User: The target is a glutathione S-transferase from Pseudomonadota: MQQKKLILYSTPLSGHCHKVEQFLLFLDLPYEIIHAPSEIRTTEMFRHLNPLQQIPILIDDQKTITDSNAILIYLAKQYAPNSHWLPEDPMGAADIQRWLSIAAGEIKYGCAIARAVKQWDYQENLEHAQTIAKRILIFMEQHLQQREWLATKNITIADLSCYAYIAHIPEGGISLAPYPAICQWLKRIEILPKFKAMPKLQHYIDDDTI

The starting minibinder is: SNREKLELVRGMHRFARPQLERFPDASAREIERQFDELEARVAGPEGPGLSMDDVRAALRRIDALWLELFEAQ

The two are predicted to dock like this:
Amino acid sequence: MQQKKLILYSTPLSGHCHKVEQFLLFLDLPYEIIHAPSEIRTTEMFRHLNPLQQIPILIDDQKTITDSNAILIYLAKQYAPNSHWLPEDPMGAADIQRWLSIAAGEIKYGCAIARAVKQWDYQENLEHAQTIAKRILIFMEQHLQQREWLATKNITIADLSCYAYIAHIPEGGISLAPYPAICQWLKRIEILPKFKAMPKLQHYIDDDTI
Amino acid sequence: SNREKLELVRGMHRFARPQLERFPDASAREIERQFDELEARVAGPEGPGLSMDDVRAALRRIDALWLELFEAQ
Repeated sequence: MQQKKLILYSTPLSGHCHKVEQFLLFLDLPYEIIHAPSEIRTTEMFRHLNPLQQIPILIDDQKTITDSNAILIYLAKQYAPNSHWLPEDPMGAADIQRWLSIAAGEIKYGCAIARAVKQWDYQENLEHAQTIAKRILIFMEQHLQQREWLATKNITIADLSCYAYIAHIPEGGISLAPYPAICQWLKRIEILPKFKAMPKLQHYIDDDTI
Repeated sequence: SNREKLELVRGMHRFARPQLERFPDASAREIERQFDELEARVAGPEGPGLSMDDVRAALRRIDALWLELFEAQ
């Protein structure tokens, strides 16, 4: 028995949680999911783990790691050192960080917000979020014309970080049909051994936009 | 419903258990006892008379106990 169980505080419909669980599966690490819905996240017990009241949270023995992208970095360095997941060279590391920043920026405030408004009536500006999302989809489509993966010639934590909210953008009202290179990239991830799909929700494509 | 109340108690208890490893055994056992007692109340004859807000209030008291014991360390 070489692995101890990791604990991931999560919910099933969060793309931020999905990237971490997917990486645990690709690394063949044993783990336990503990659900932490909003009612749990407001407790003093939860605020002690993460004052931002956000999931995912990874527990590795006595270590508590917060922020989904920070967790991907931790897992890569701790459990996959010297792998293609997070290379040490300056350009590989910088290119991965660029995409982690995009995942936390344009993908979150565009794609994830648009989905949250359509699915759960979040009090955010849908048109603004969809504008951000379309801008990043256009950029990603062009970026992937000559690339199999986002950051390097291999799959990395950059691809894992961006996957879920791009794959699920039709749940936020934007079709992926105009973006065939993105669709091929999604399929490339989805056919990997140990890929686990996030549950699909209703698509809300507005064909008469603009 | 009684099922929803039980799921909330059990979910909070499962969330709390890994964090109790930081406490002395006596403190961890007291928090565990509070969760077990609340689950028994909800599952037993008193349960249908407890509102969801009653269950939430009881869970907040357990959370407050957790904080008190943590700060006493």

Where do they meet?

Expert: Binder helices 1 and 3 cover a greasy target patch that includes Tyr9, Ile34, Ile40, Met45 and Leu49, bordered by Glu32, Glu39, Glu44 and His48. Nothing here is measured: the structures are computed, and every effect is judged from how a prediction rates the interface.

User: Each mutant is built on the incumbent, the best binder so far, and compared with it. What about Leu8 to Phe, Phe15 to Val and Phe70 to Ile?

Expert: Computed binding goes down. Phe8 reaches more of the target, but Val15 gives up target Met45 and Leu49, and Ile70 only grazes target His48. No single cause stands out.

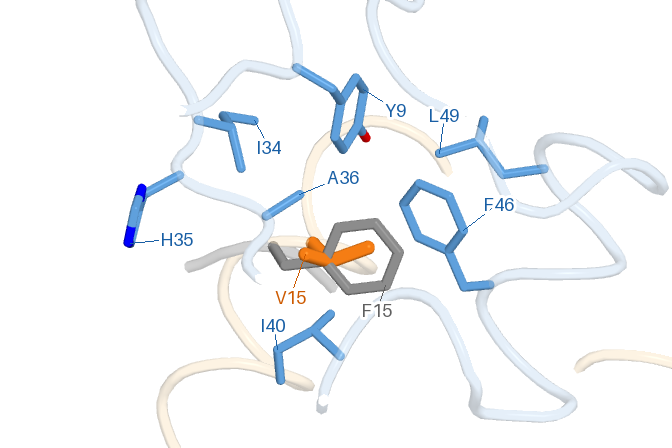
Phe15 to Val near target Tyr9, Ile40 and Phe46, with the old side chain gray, the new one orange and target residues blue. Throughout, dashed lines are the polar contacts of just the one model drawn; some don't hold up in repeat predictions, and the text doesn't count them.

User: Phe15 to Met, Arg56 to Asn and Asp63 to Phe?

Expert: This mutant is predicted to be very harmful, with no reliable placement on the target. Arg56 normally forms a salt bridge with target Glu39, and Asp63 hydrogen-bonds to the target backbone at Glu44 and Met45. Losing both may explain it.

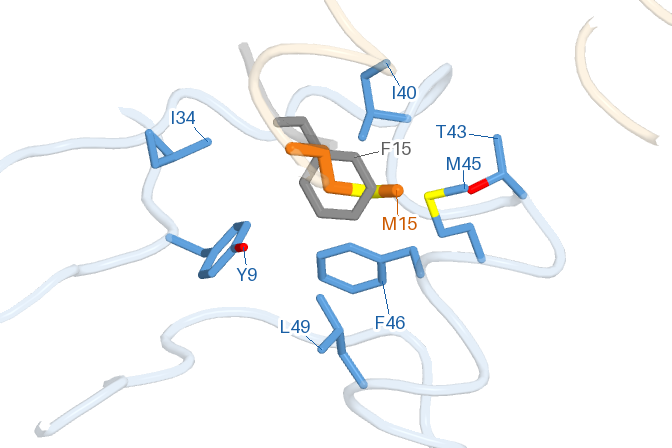
Phe15 to Met near target Tyr9, Ile40 and Met45.

User: Ala16 to Met, Arg56 to His and Phe70 to Ile?

Expert: Computed binding goes down sharply, and the binder's position is again uncertain. The Arg56 salt bridge is removed, and Met16 may crowd target Met45, where alanine fits.

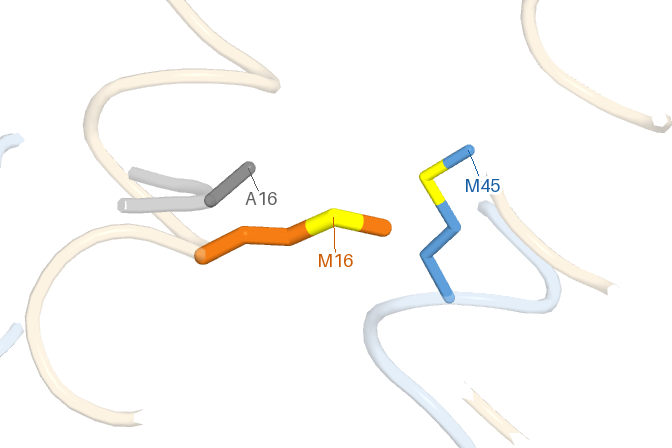
Ala16 to Met beside target Met45.

User: Ala16 to Leu, Arg22 to Ala and Trp66 to Phe?

Expert: Together they are predicted to be very harmful. Leu16 still meets target Met45, and position 22 has no steady contact either way. Phe66 keeps target Met45 but loses His48, so the smaller ring may contribute, as may the bulk at 16.

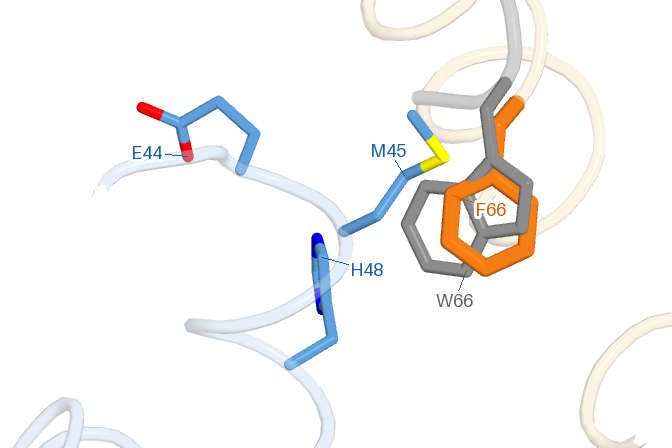
Trp66 to Phe near target Glu44, Met45 and His48.

User: Arg14 to Asn, Leu67 to Ala and Phe70 to Pro?

Expert: Down goes computed binding. Asn14 loses a salt bridge to target Glu32, Ala67 leaves target Glu44, and the Arg56 salt bridge disappears too. Proline may also distort helix 3.

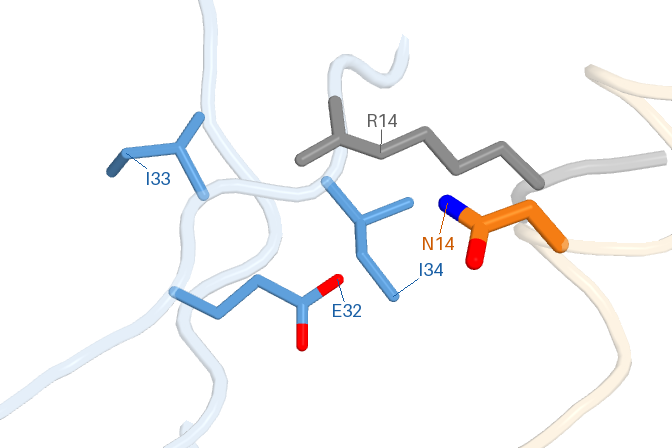
Arg14 to Asn near target Glu32, Ile33 and Ile34.

User: Arg14 to Asp alone?

Expert: It is predicted to be harmless, leaving things about level. The salt bridge to target Glu32 and a hydrogen bond to target Ile33's backbone both vanish, so they appear dispensable, perhaps because water competes for exposed polar groups.

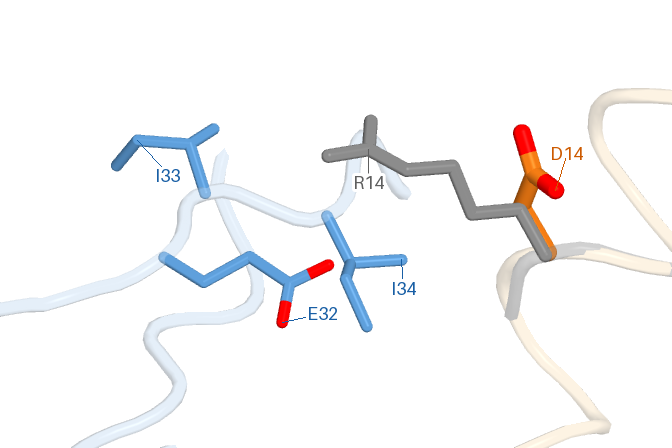
Arg14 to Asp near target Glu32, Ile33 and Ile34.

User: Phe70 to His?

Expert: Computed binding goes up, making this the incumbent. Either ring rests against target His48, so the contacts don't explain the gain. A more polar ring may suit the edge of the site.

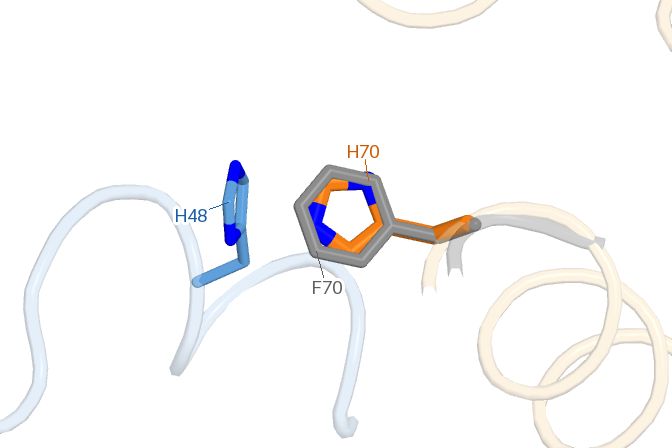
Phe70 to His beside target His48.

User: Arg14 to Asn, Phe15 to Ala and Gln19 to Val?

Expert: The combination is predicted to be helpful, and all three carry forward. Asn14 gives up the salt bridge, and His70 leaves target His48. Ala15 sheds most of the ring's contacts but keeps target Ile40 and its backbone hydrogen bond to target Tyr9. Val19 touches target Met45 as well as Leu49, while binder Pro18 gains target Tyr9 and binder Phe35 gains target Met45. Neighbors seem to take over the greasy patch, though no one mutation can be credited.

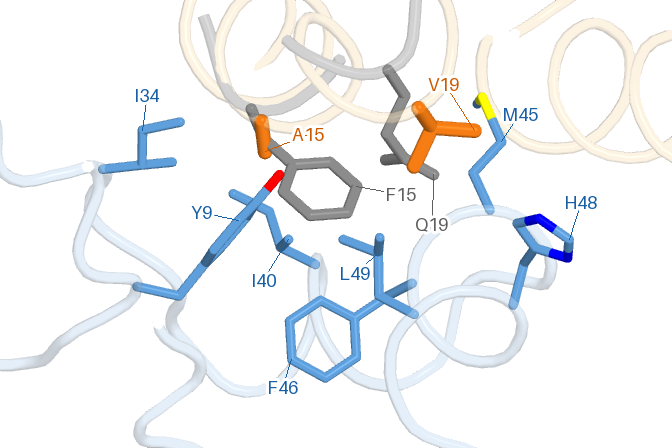
Phe15 to Ala and Gln19 to Val near target Tyr9, Ile40, Met45 and Leu49.

User: Phe23 to Leu, Ser27 to Asp and Glu71 to Arg?

Expert: Computed binding goes up, and this mutant becomes the incumbent. None of these positions steadily touches the target, before or after, so any effect is presumably indirect, through the binder's fold or charge distribution.

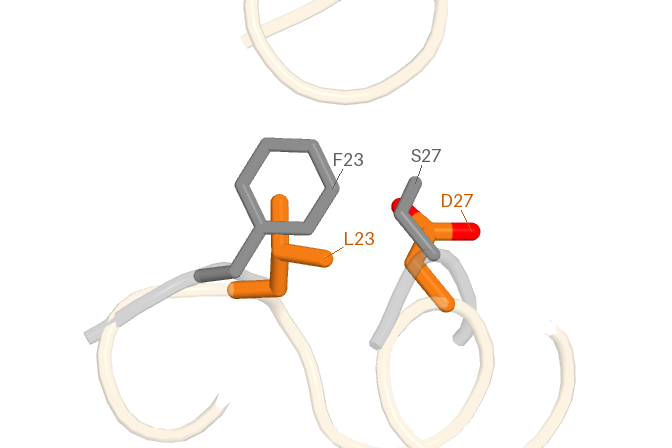
Phe23 to Leu and Ser27 to Asp, with no target residue close enough to draw.

User: Arg17 to Leu, Leu20 to Val and Arg56 to Asn?

Expert: These are predicted to be harmful. In the incumbent, Arg17 pairs with target Glu32 and Arg56 with target Glu39, and the neutral replacements lose both salt bridges. Position 20 only brushes target Met45 either way, making the charges the likelier cause.

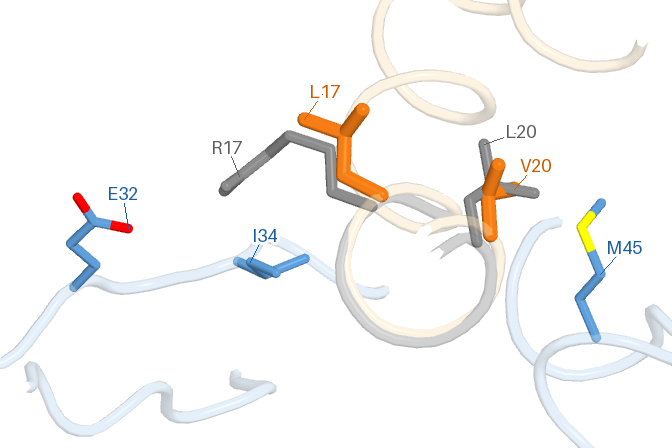
Arg17 to Leu and Leu20 to Val near target Glu32, Ile34 and Met45.

User: Ala15 to Met, Arg22 to Val and Leu67 to Met?

Expert: Computed binding holds about steady, and the incumbent stays. Met15 adds contact with target Tyr9, Met45 and Phe46, while Met67 keeps target Glu44. Val22 loses a hydrogen bond to target Thr64, and binder Phe35 leaves target Met45. Gains and losses may cancel.

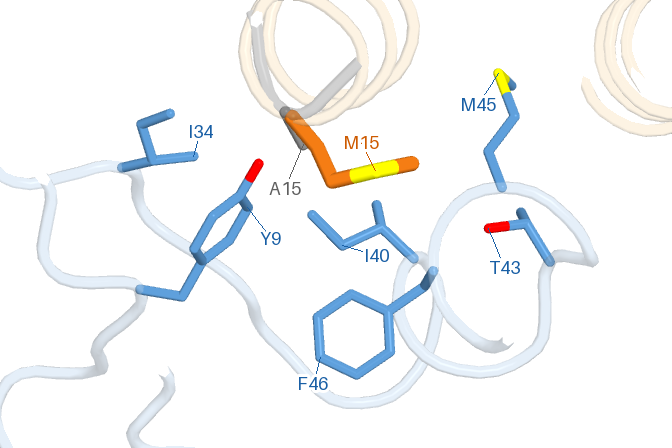
Ala15 to Met near target Tyr9, Ile40, Met45 and Phe46.

User: Arg22 to Ile, Asp63 to Ile and Trp66 to Leu?

Expert: A large drop in computed binding follows. Ile22 loses target Thr64, Ile63 cannot make aspartate's hydrogen bonds, and Leu66 scarcely reaches target Met45, where tryptophan spans Glu44, Met45 and His48. Since the previous mutant tolerates losing Arg22, helix 3 is the main suspect.

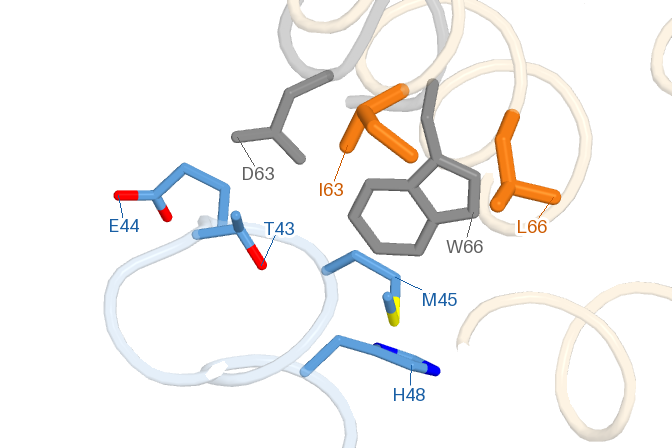
Asp63 to Ile and Trp66 to Leu near target Glu44, Met45 and His48.

User: Ala15 to Ile, Arg17 to Leu and Asp63 to Tyr?

Expert: The set is predicted to be very harmful. Ile15 touches more of the patch, but Leu17 loses its salt bridge. Tyr63 lies against target Glu44 and Met45 without bonding to their backbone, and extra nonpolar contact apparently cannot compensate.

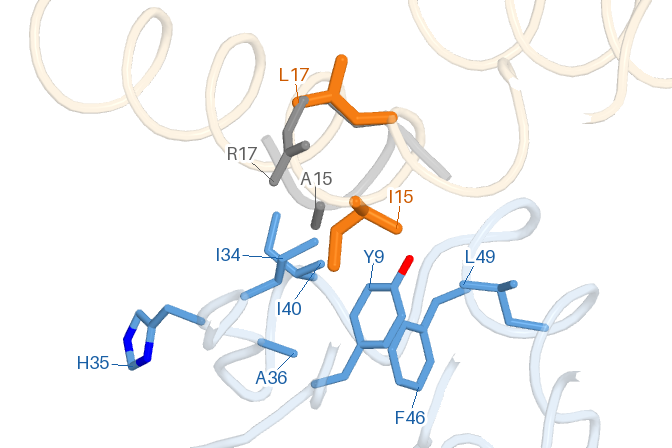
Ala15 to Ile and Arg17 to Leu near target Tyr9, Ile34 and Ile40.

User: Val19 to Ile, Phe35 to Met and Arg56 to His?

Expert: Computed binding goes down. Ile19 keeps valine's partners, but Met35 loses target Met45. His56, shorter and mostly uncharged, forms no salt bridge with target Glu39.

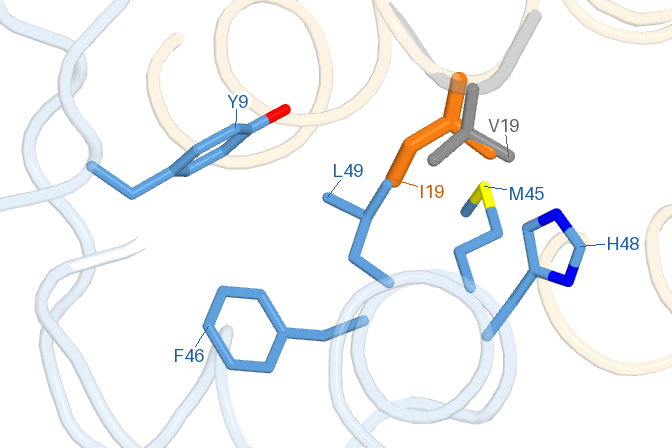
Val19 to Ile near target Met45 and Leu49.

User: Leu8 to Val, Arg56 to Val and Asp63 to Glu?

Expert: Here computed binding goes down steeply. Both valines fall short of target Glu39. Glu63 keeps the charge and the hydrogen bond to target Glu44's backbone but loses the one to Met45, suggesting that length matters too.

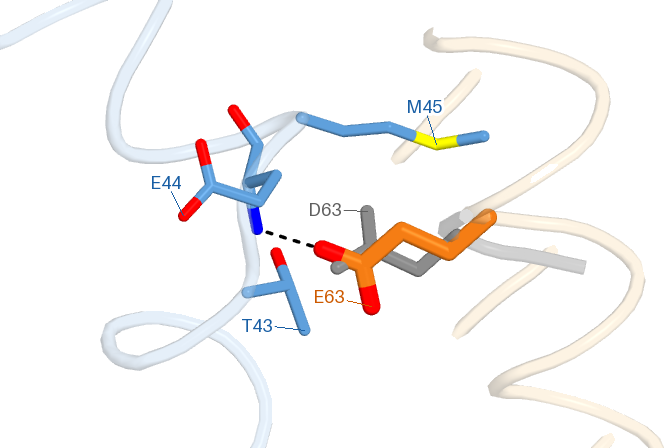
Asp63 to Glu near target Thr43, Glu44 and Met45.

User: Which design is best overall?

Expert: The one carrying Arg14 to Asn, Phe15 to Ala, Gln19 to Val, Phe23 to Leu, Ser27 to Asp, Phe70 to His and Glu71 to Arg. Its predicted binding is far better than the start's, with a confidently modelled interface.

Its sequence is: SNREKLELVRGMHNAARPVLERLPDADAREIERQFDELEARVAGPEGPGLSMDDVRAALRRIDALWLELHRAQ

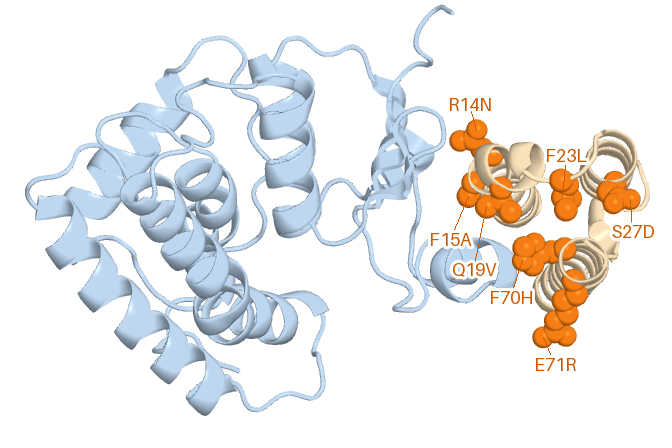
The final complex, target pale blue and binder pale orange, with side chains that differ from the start as orange spheres.

User: What does this target want from a binder?

Expert: The predictions favor a short carboxylate, Asp63, against the target backbone at Glu44 and Met45, a broad Trp66 ring beside it, and a long, positive Arg56 facing target Glu39. Every mutant replacing one of these fares worse, though always with other mutations present. Arg17 facing target Glu32 also looks useful, whereas Arg14 is expendable.

On the greasy patch, they favor compact Ala15, Ala16, Pro18 and Val19, supported by Met12 and Phe35, with the backbone at 15 bonded to target Tyr9. Methionine at 15 can be tolerated, and histidine beats phenylalanine at 70. They argue against enlarging Ala16, shrinking Trp66, or giving up Asp63's hydrogen bonds or Arg56's charge in exchange for more hydrophobic contact.